Client: What is the target?

Consultant: It is a NADAR domain-containing protein from the fungal family Gloeophyllaceae, possibly just one domain. The site combines an exposed strand with the target's N-terminal region and nearby loops.

Client: Here is the target sequence: MLTGHDGFLPHSPHTVLYGGELYPSAFHLFEALKFLRNGRHDIAAQIRTTENPADVHPLSERMKEFAKAGFERELMEYMDEALYAKFTQHPQLRELLLNTGVADLIYAEATDPVWGEGRLGQGMNHLGIALRRLRERLRAEMAER

And here is the starting minibinder, 63 residues long: MKRIYLKYREIKINGEDYSAYAVIIKDDGKIIDATLVLIHKKTKRITYVGEKYLFEFLKIFFR

Modelled complex:
Amino acid sequence: MLTGHDGFLPHSPHTVLYGGELYPSAFHLFEALKFLRNGRHDIAAQIRTTENPADVHPLSERMKEFAKAGFERELMEYMDEALYAKFTQHPQLRELLLNTGVADLIYAEATDPVWGEGRLGQGMNHLGIALRRLRERLRAEMAER
Amino acid sequence: MKRIYLKYREIKINGEDYSAYAVIIKDDGKIIDATLVLIHKKTKRITYVGEKYLFEFLKIFFR
């Protein structure tokens, strides 16, 4: 199994239990939340039984008329929720993330200027921001205990 | 300041399909660590790309 920082990617094969169901990766859960928030557990089941993470987004796009209305405005919340579940259920990833200290985290995807840094490094890096937000949340939760 | 760069990619090598996970760590702009992990889609075997070929693969991978 992946044991390094490569496990920070939502696509990594770290299973996530959510709502009594096992998702093969945080990315599966992230895409499924669009439908879970609209009561479409049948479509979420299709997503979580899709073996290859690369096939998940195309399936989600084919089914997007059944997603929660306005889900696009909630994508950061879905990512935060999926990553939180992943990192709290995989303690070695949680420790690894906490051990990054104040390091910047960058999703180096040229074709995705929203979640990644984009072609010219001018993208929003929302995945990197979500990971940093998670790091601070986990740090705060640890300090309260 | 450290920066951790992350990338996921589907790639094909010699007709075989892999999921690829790359990490580059820079400190003050200098690469201090790099890894490329391949998971063969059919067999699930995990392969860490050796140092000899690592940077050539990462150059293509991060294009």

How do they meet?

Consultant: The binder's first strand pairs with the target's backbone at D104, I106 and A108, while its sheet covers the target's N-terminal region. All structures and binding outcomes here are computer predictions, not measurements.

Client: What happens with L6P/T35N/K44S/F62W in the binder?

Consultant: Computed binding drops sharply, and no reliable pose emerges. In the parent sequence, L6 rests against target H5, F8 and L9 and hydrogen-bonds to the target strand. Proline lacks a backbone NH and probably disrupts that pairing, though the other mutations may contribute.

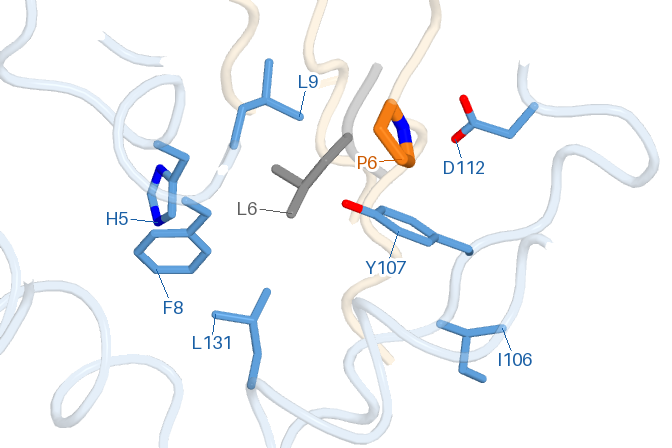
L6P is shown near target H5, F8 and L9, with the old side chain gray, the new one orange and the target blue. In every panel, a dashed line is a polar contact in that particular model; some don't hold up in repeat predictions, and the text doesn't count them.

Client: And K7M/Y8T/Y21A/Y48K?

Consultant: This candidate ranks far worse, also without a dependable pose. Binder Y8 and Y21 both cover target L9 and H11, so removing both rings plausibly strips away too much packing.

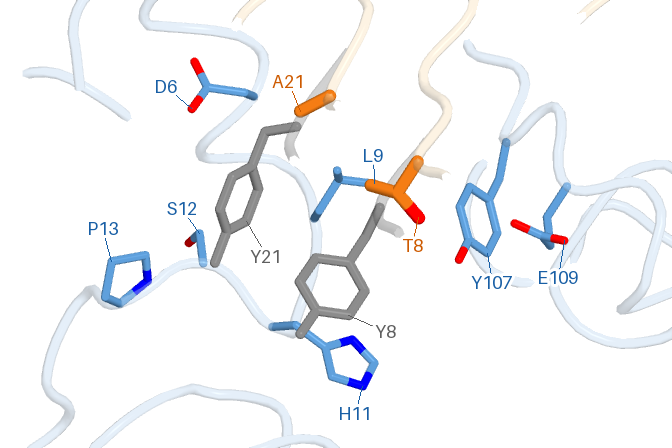
Y8T and Y21A are shown near target L9, H11 and S12.

Client: What about K7Q/Y21F/V23A?

Consultant: It is favored by the calculation and becomes the parent sequence. Binder Q7 hydrogen-bonds to the target's A108 backbone, which K7 only grazes. F21 gives up tyrosine's bond to target H11 but still covers L2, L9, H11 and S12, and A23 stays against target H5 and D6. Binder T35 also gains a hydrogen bond to target D6. The credit cannot be divided.

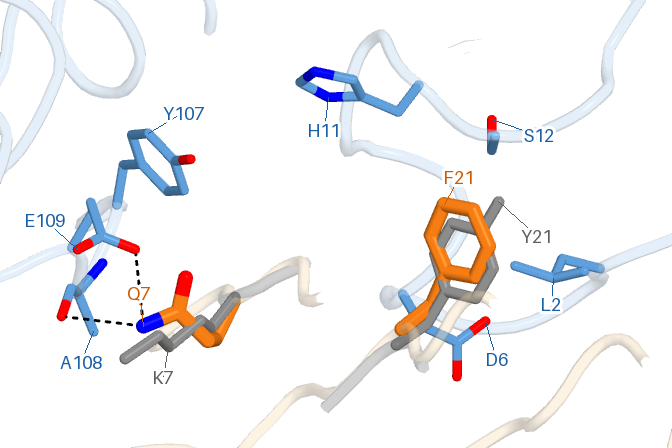
Y21F and K7Q are shown with target H11, S12, A108 and E109.

Client: How does R3K/I4A/Q7K/Y48F fare?

Consultant: It is expected to be a much weaker binder, despite a salt bridge from K7 to target E109. Alanine keeps the backbone pairing but loses I4's packing against target H5, T100, A103 and L105. That vacated pocket is the likeliest cause.

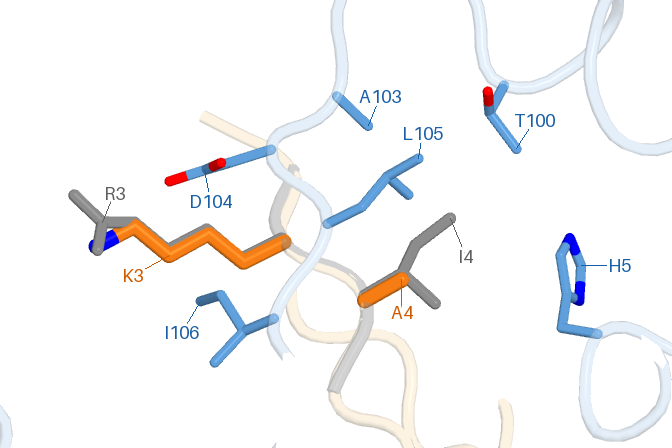
I4A and R3K are shown with target H5, T100, L105 and I106.

Client: And I4A/L6D/V37I/Y48R?

Consultant: The calculation strongly disfavors it and finds no trustworthy pose. Besides shrinking I4, it puts a charge where leucine meets target F8 and L9, and burying that charge is probably costly.

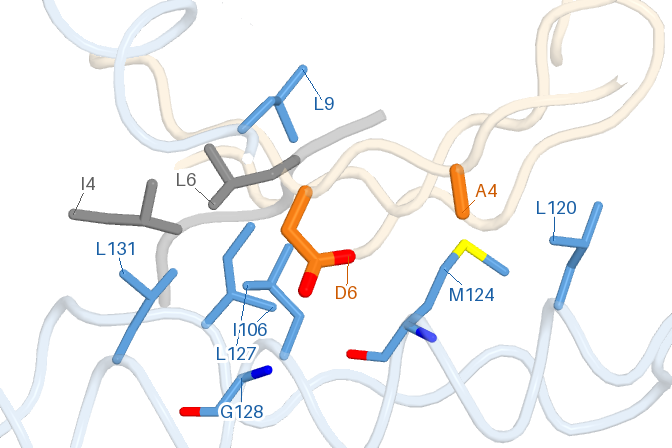
L6D and I4A are shown with target L9, I106 and L131.

Client: What does S19N/F57A do?

Consultant: Computed binding goes up, and both mutations join the parent sequence. Binder N19 hydrogen-bonds to target N52, where the shorter serine has no steady contact, and binder E10 gains a bond there too. Position 57, in the binder's helix, has no steady target contact, so any effect from it is presumably indirect.

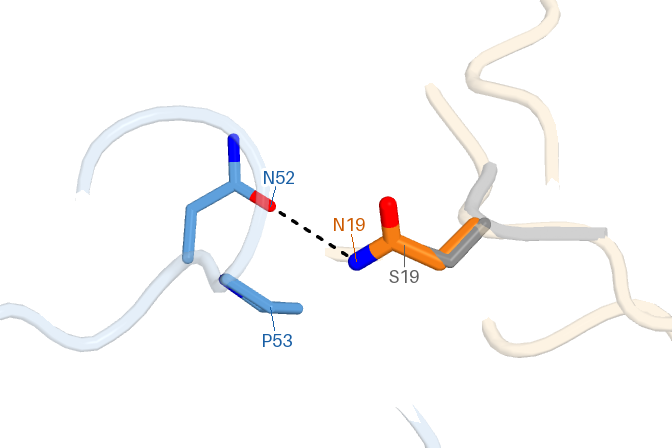
S19N is shown beside target N52 and P53.

Client: And Y5H/F21L/F62Y?

Consultant: It is predicted to be very harmful. Leucine keeps target L9 and S12 but loses the ring's contacts with L2, H11 and P13. The histidine only brushes target I106 and A108, and Y62 leaves A108. Packing thins at every mutated position, so the blame may be shared.

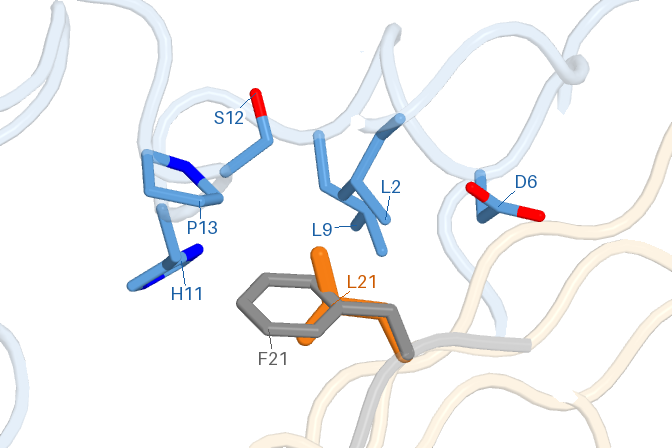
F21L is shown near target L2, L9, H11 and S12.

Client: What about R3F/L6V?

Consultant: That ranks worse. Binder F3 lies against target D104 and I106. V6 preserves the strand pairing and touches target L9 and Y107, but no longer reaches F8, suggesting that leucine's length matters.

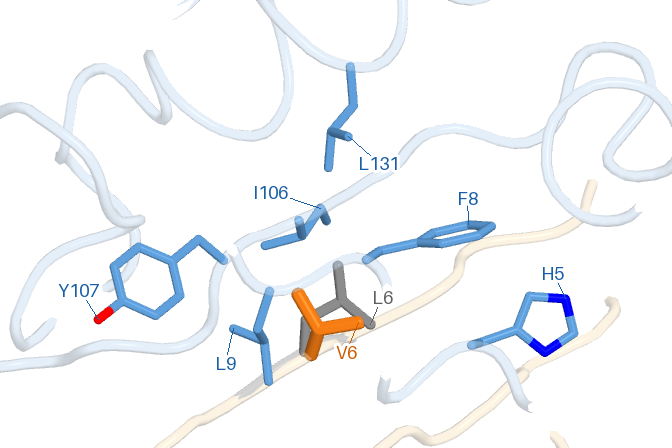
L6V is shown with target F8, L9 and Y107.

Client: And E10Q/T35S/K41S/I46T?

Consultant: It is predicted to be harmless but no better, so the parent sequence stays. Q10 and S35 preserve the hydrogen bonds to target N52 and D6. Position 41 loosens from target N52 and position 46 leaves target M1, so those contacts seem dispensable.

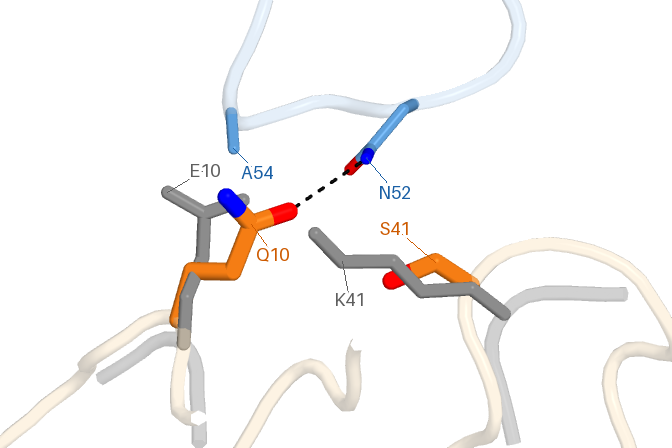
E10Q and K41S are shown near target N52 and A54.

Client: How about L6K/F21Y/K44T/I46M?

Consultant: Computed binding falls steeply, with no credible pose. Tyrosine occupies position 21 in the starting complex, so I suspect the lysine facing hydrophobic target F8 and L9. Removing binder K44 also forfeits its salt bridge to target E51.

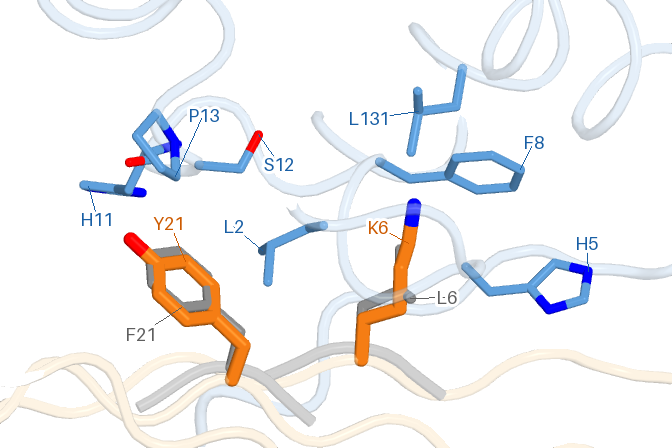
F21Y and L6K, laid onto the parent sequence's pose, are shown near target F8, H11 and S12.

Client: And Y8I/F21K/V37N?

Consultant: This candidate ranks much worse. I8 retains target L9 and H11, but K21 loses target L2 and P13, and N37 trades target L2 for a hydrogen bond to D6. Polar groups seem poor replacements for the nonpolar cover over L2.

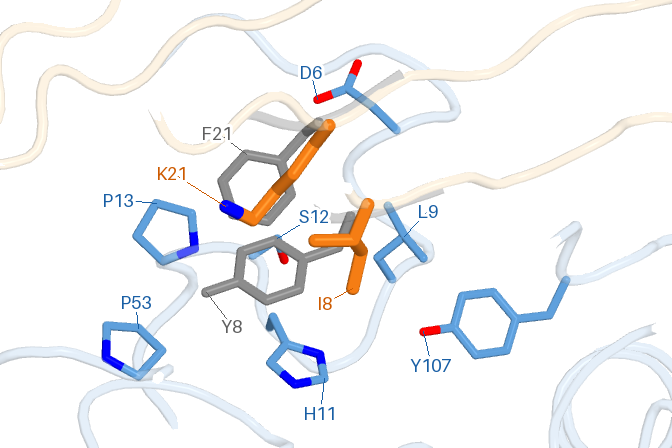
F21K and Y8I are shown with target L9, H11 and P13.

Client: What of K41V/A57F?

Consultant: It is disfavored by the calculation. Valine touches target N52 as lysine does, and F57 makes no steady target contact. Elsewhere, binder Q7 and E10 lose their bonds to target E109 and N52, which the mutated residues' own contacts do not explain.

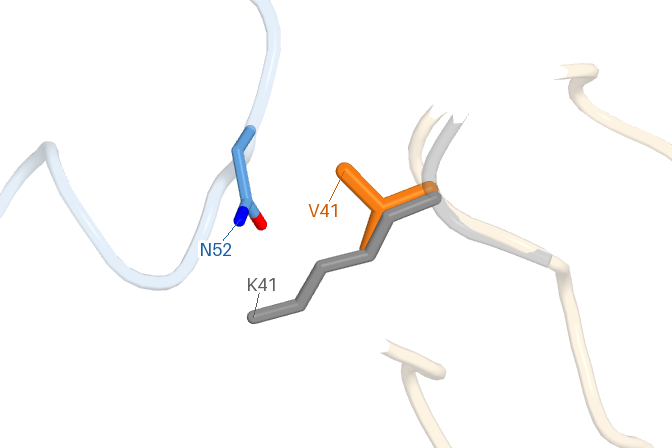
K41V is shown beside target N52.

Client: And L36V/K41V/E56K/F61M?

Consultant: This is expected to be a stronger binder, and it becomes the parent sequence. V41 again touches target N52, while the other mutations lack steady target contacts, leaving the gain unexplained. Since K41V appears in both candidates, restoring F57 looks the likelier problem in the previous one.

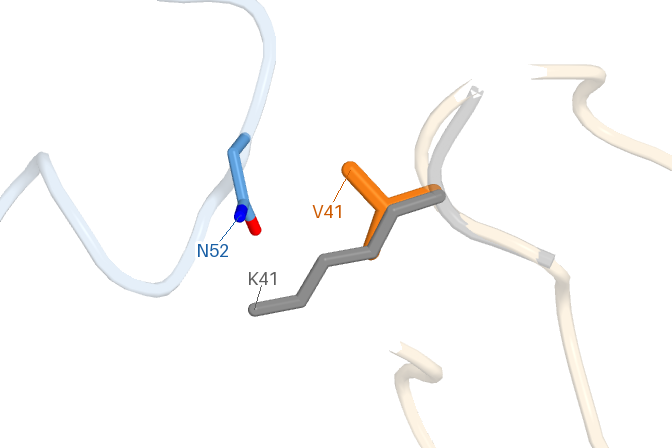
K41V is shown next to target N52.

Client: What happens with R3D/I4A/I39L/K44R?

Consultant: It is strongly disfavored by the calculation, and the pose shifts. Binder D3 sits near like-charged target D104, A4 loses the pocket packing and strand pairing, L39 leaves target L2 and P13, and R44 fails to keep the bridge to target E51. Any of these could hurt.

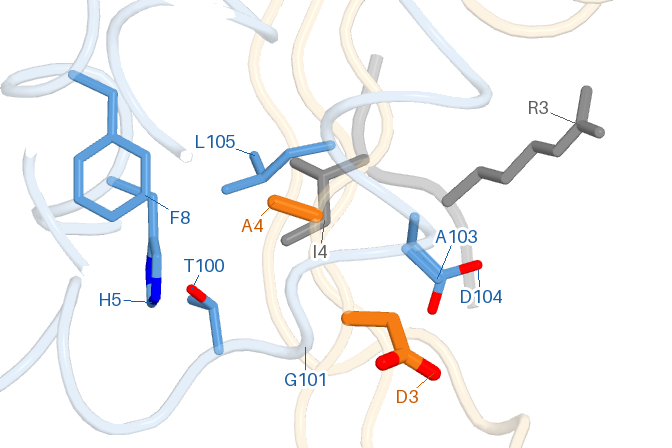
I4A and R3D are shown with target A103, D104 and L105.

Client: And I4T/A22Q/A23I?

Consultant: The prediction is a far weaker binder with no convincing pose. Threonine is branched like isoleucine but smaller and polar, probably a poor fit beside target L105. I23 may also crowd target H5 and D6.

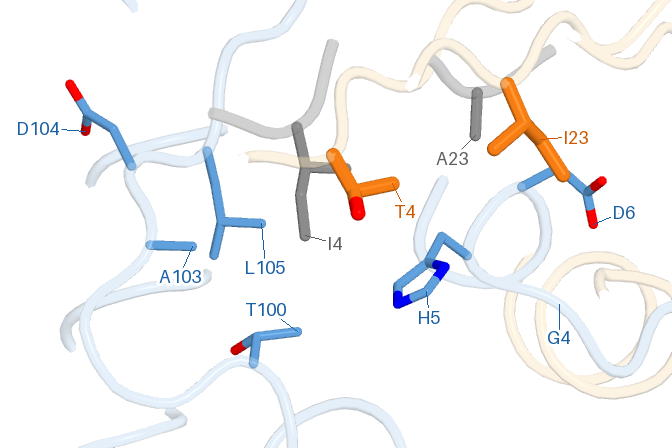
I4T and A23I, laid onto the parent sequence's pose, are shown near target H5, D6 and L105.

Client: How does Q7F/T35M do?

Consultant: Computed binding goes down. Binder Q7 hydrogen-bonds to target A108 and E109, and T35 to target D6. Their replacements touch the same residues without those bonds, suggesting that these spots prefer polar partners.

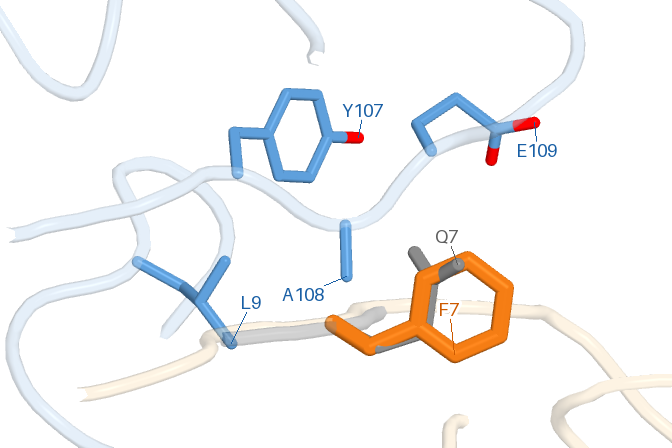
Q7F is shown near target A108 and E109.

Client: And E10Q/N19M?

Consultant: It ranks about level, so neither mutation is kept. M19 swaps the bond to target N52 for packing on P13 and P53, while binder Q10 and D17 take up bonds to N52, perhaps compensating.

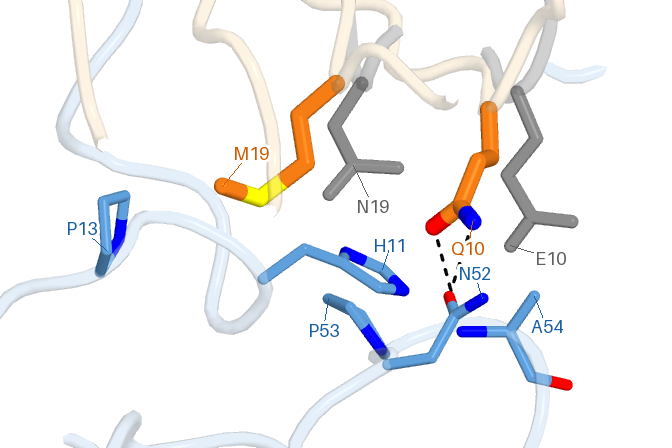
E10Q and N19M are shown with target P13, N52, P53 and A54.

Client: What about E10H/I25Y/T35P/V37E?

Consultant: This set is predicted to do serious harm. Binder P35 loses the bond to target D6, and E37 brings negative charge near that aspartate instead of covering target L2. Y25 only skims target H5. These changes probably outweigh the histidine's new bond to target N52.

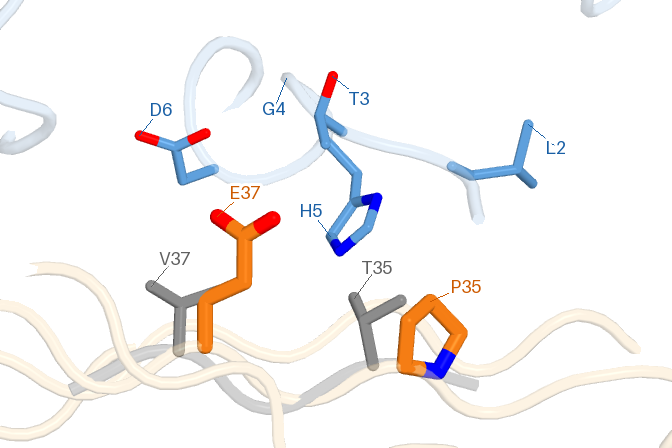
V37E and T35P are shown near target L2, H5 and D6.

Client: And Q7Y/N19S/A23I?

Consultant: It ranks far worse. Binder Y7 loses the bonds to target A108 and E109, and S19 the bond to target N52. I23 still touches target H5 and D6, but neighboring packing is lost, possibly because of its bulk.

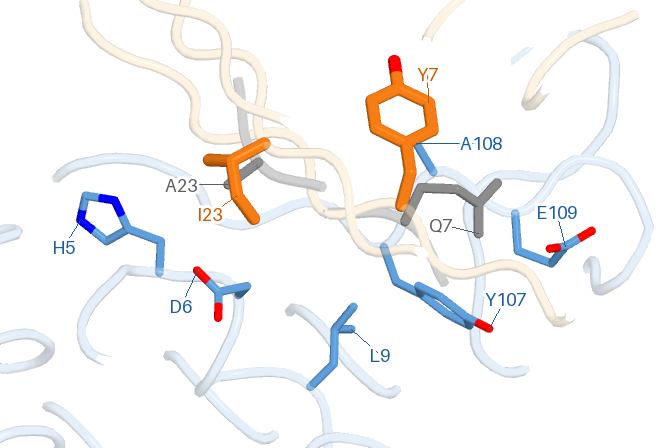
Q7Y and A23I are shown with target H5, D6, A108 and E109.

Client: Which design comes out best overall?

Consultant: The one carrying K7Q/S19N/Y21F/V23A/L36V/K41V/E56K/F57A/F61M. It ranks far better than the start, with a confidently predicted interface.

Its sequence is: MKRIYLQYREIKINGEDYNAFAAIIKDDGKIIDATVVLIHVKTKRITYVGEKYLFKALKIMFR

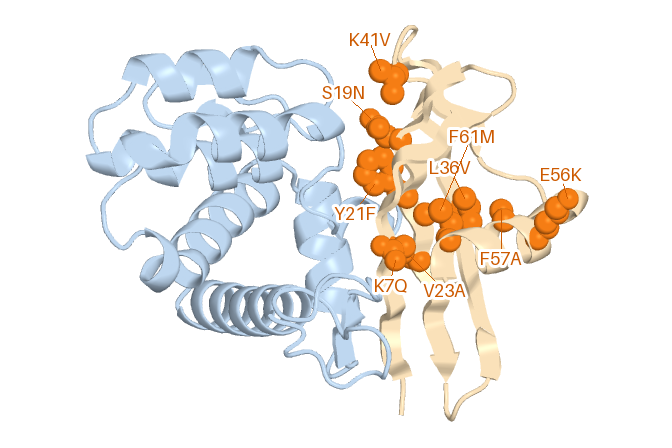
The final complex shows the target in pale blue, the binder in pale orange and the changed side chains as orange spheres.

Client: So what does this target want from a binder?

Consultant: The predictions favor a strand paired with target D104, I106 and A108, carrying hydrophobic anchors: I4 by target L105, and L6 by target F8 and L9. They favor an aromatic ring at binder position 21 across target L2, L9, H11 and S12, with nonpolar V37 and I39 also covering L2.

Around that core, they prefer glutamine at binder position 7, a small residue at 23, threonine or serine at 35 for target D6, and a hydrogen-bonding partner for target N52. Binder positions 10, 41 and 46 look tolerant.

They disfavor smaller, polar or charged anchors, proline in the pairing strand, and acidic side chains near target D6 or D104. Because the mutations come in groups, each individual preference remains an inference.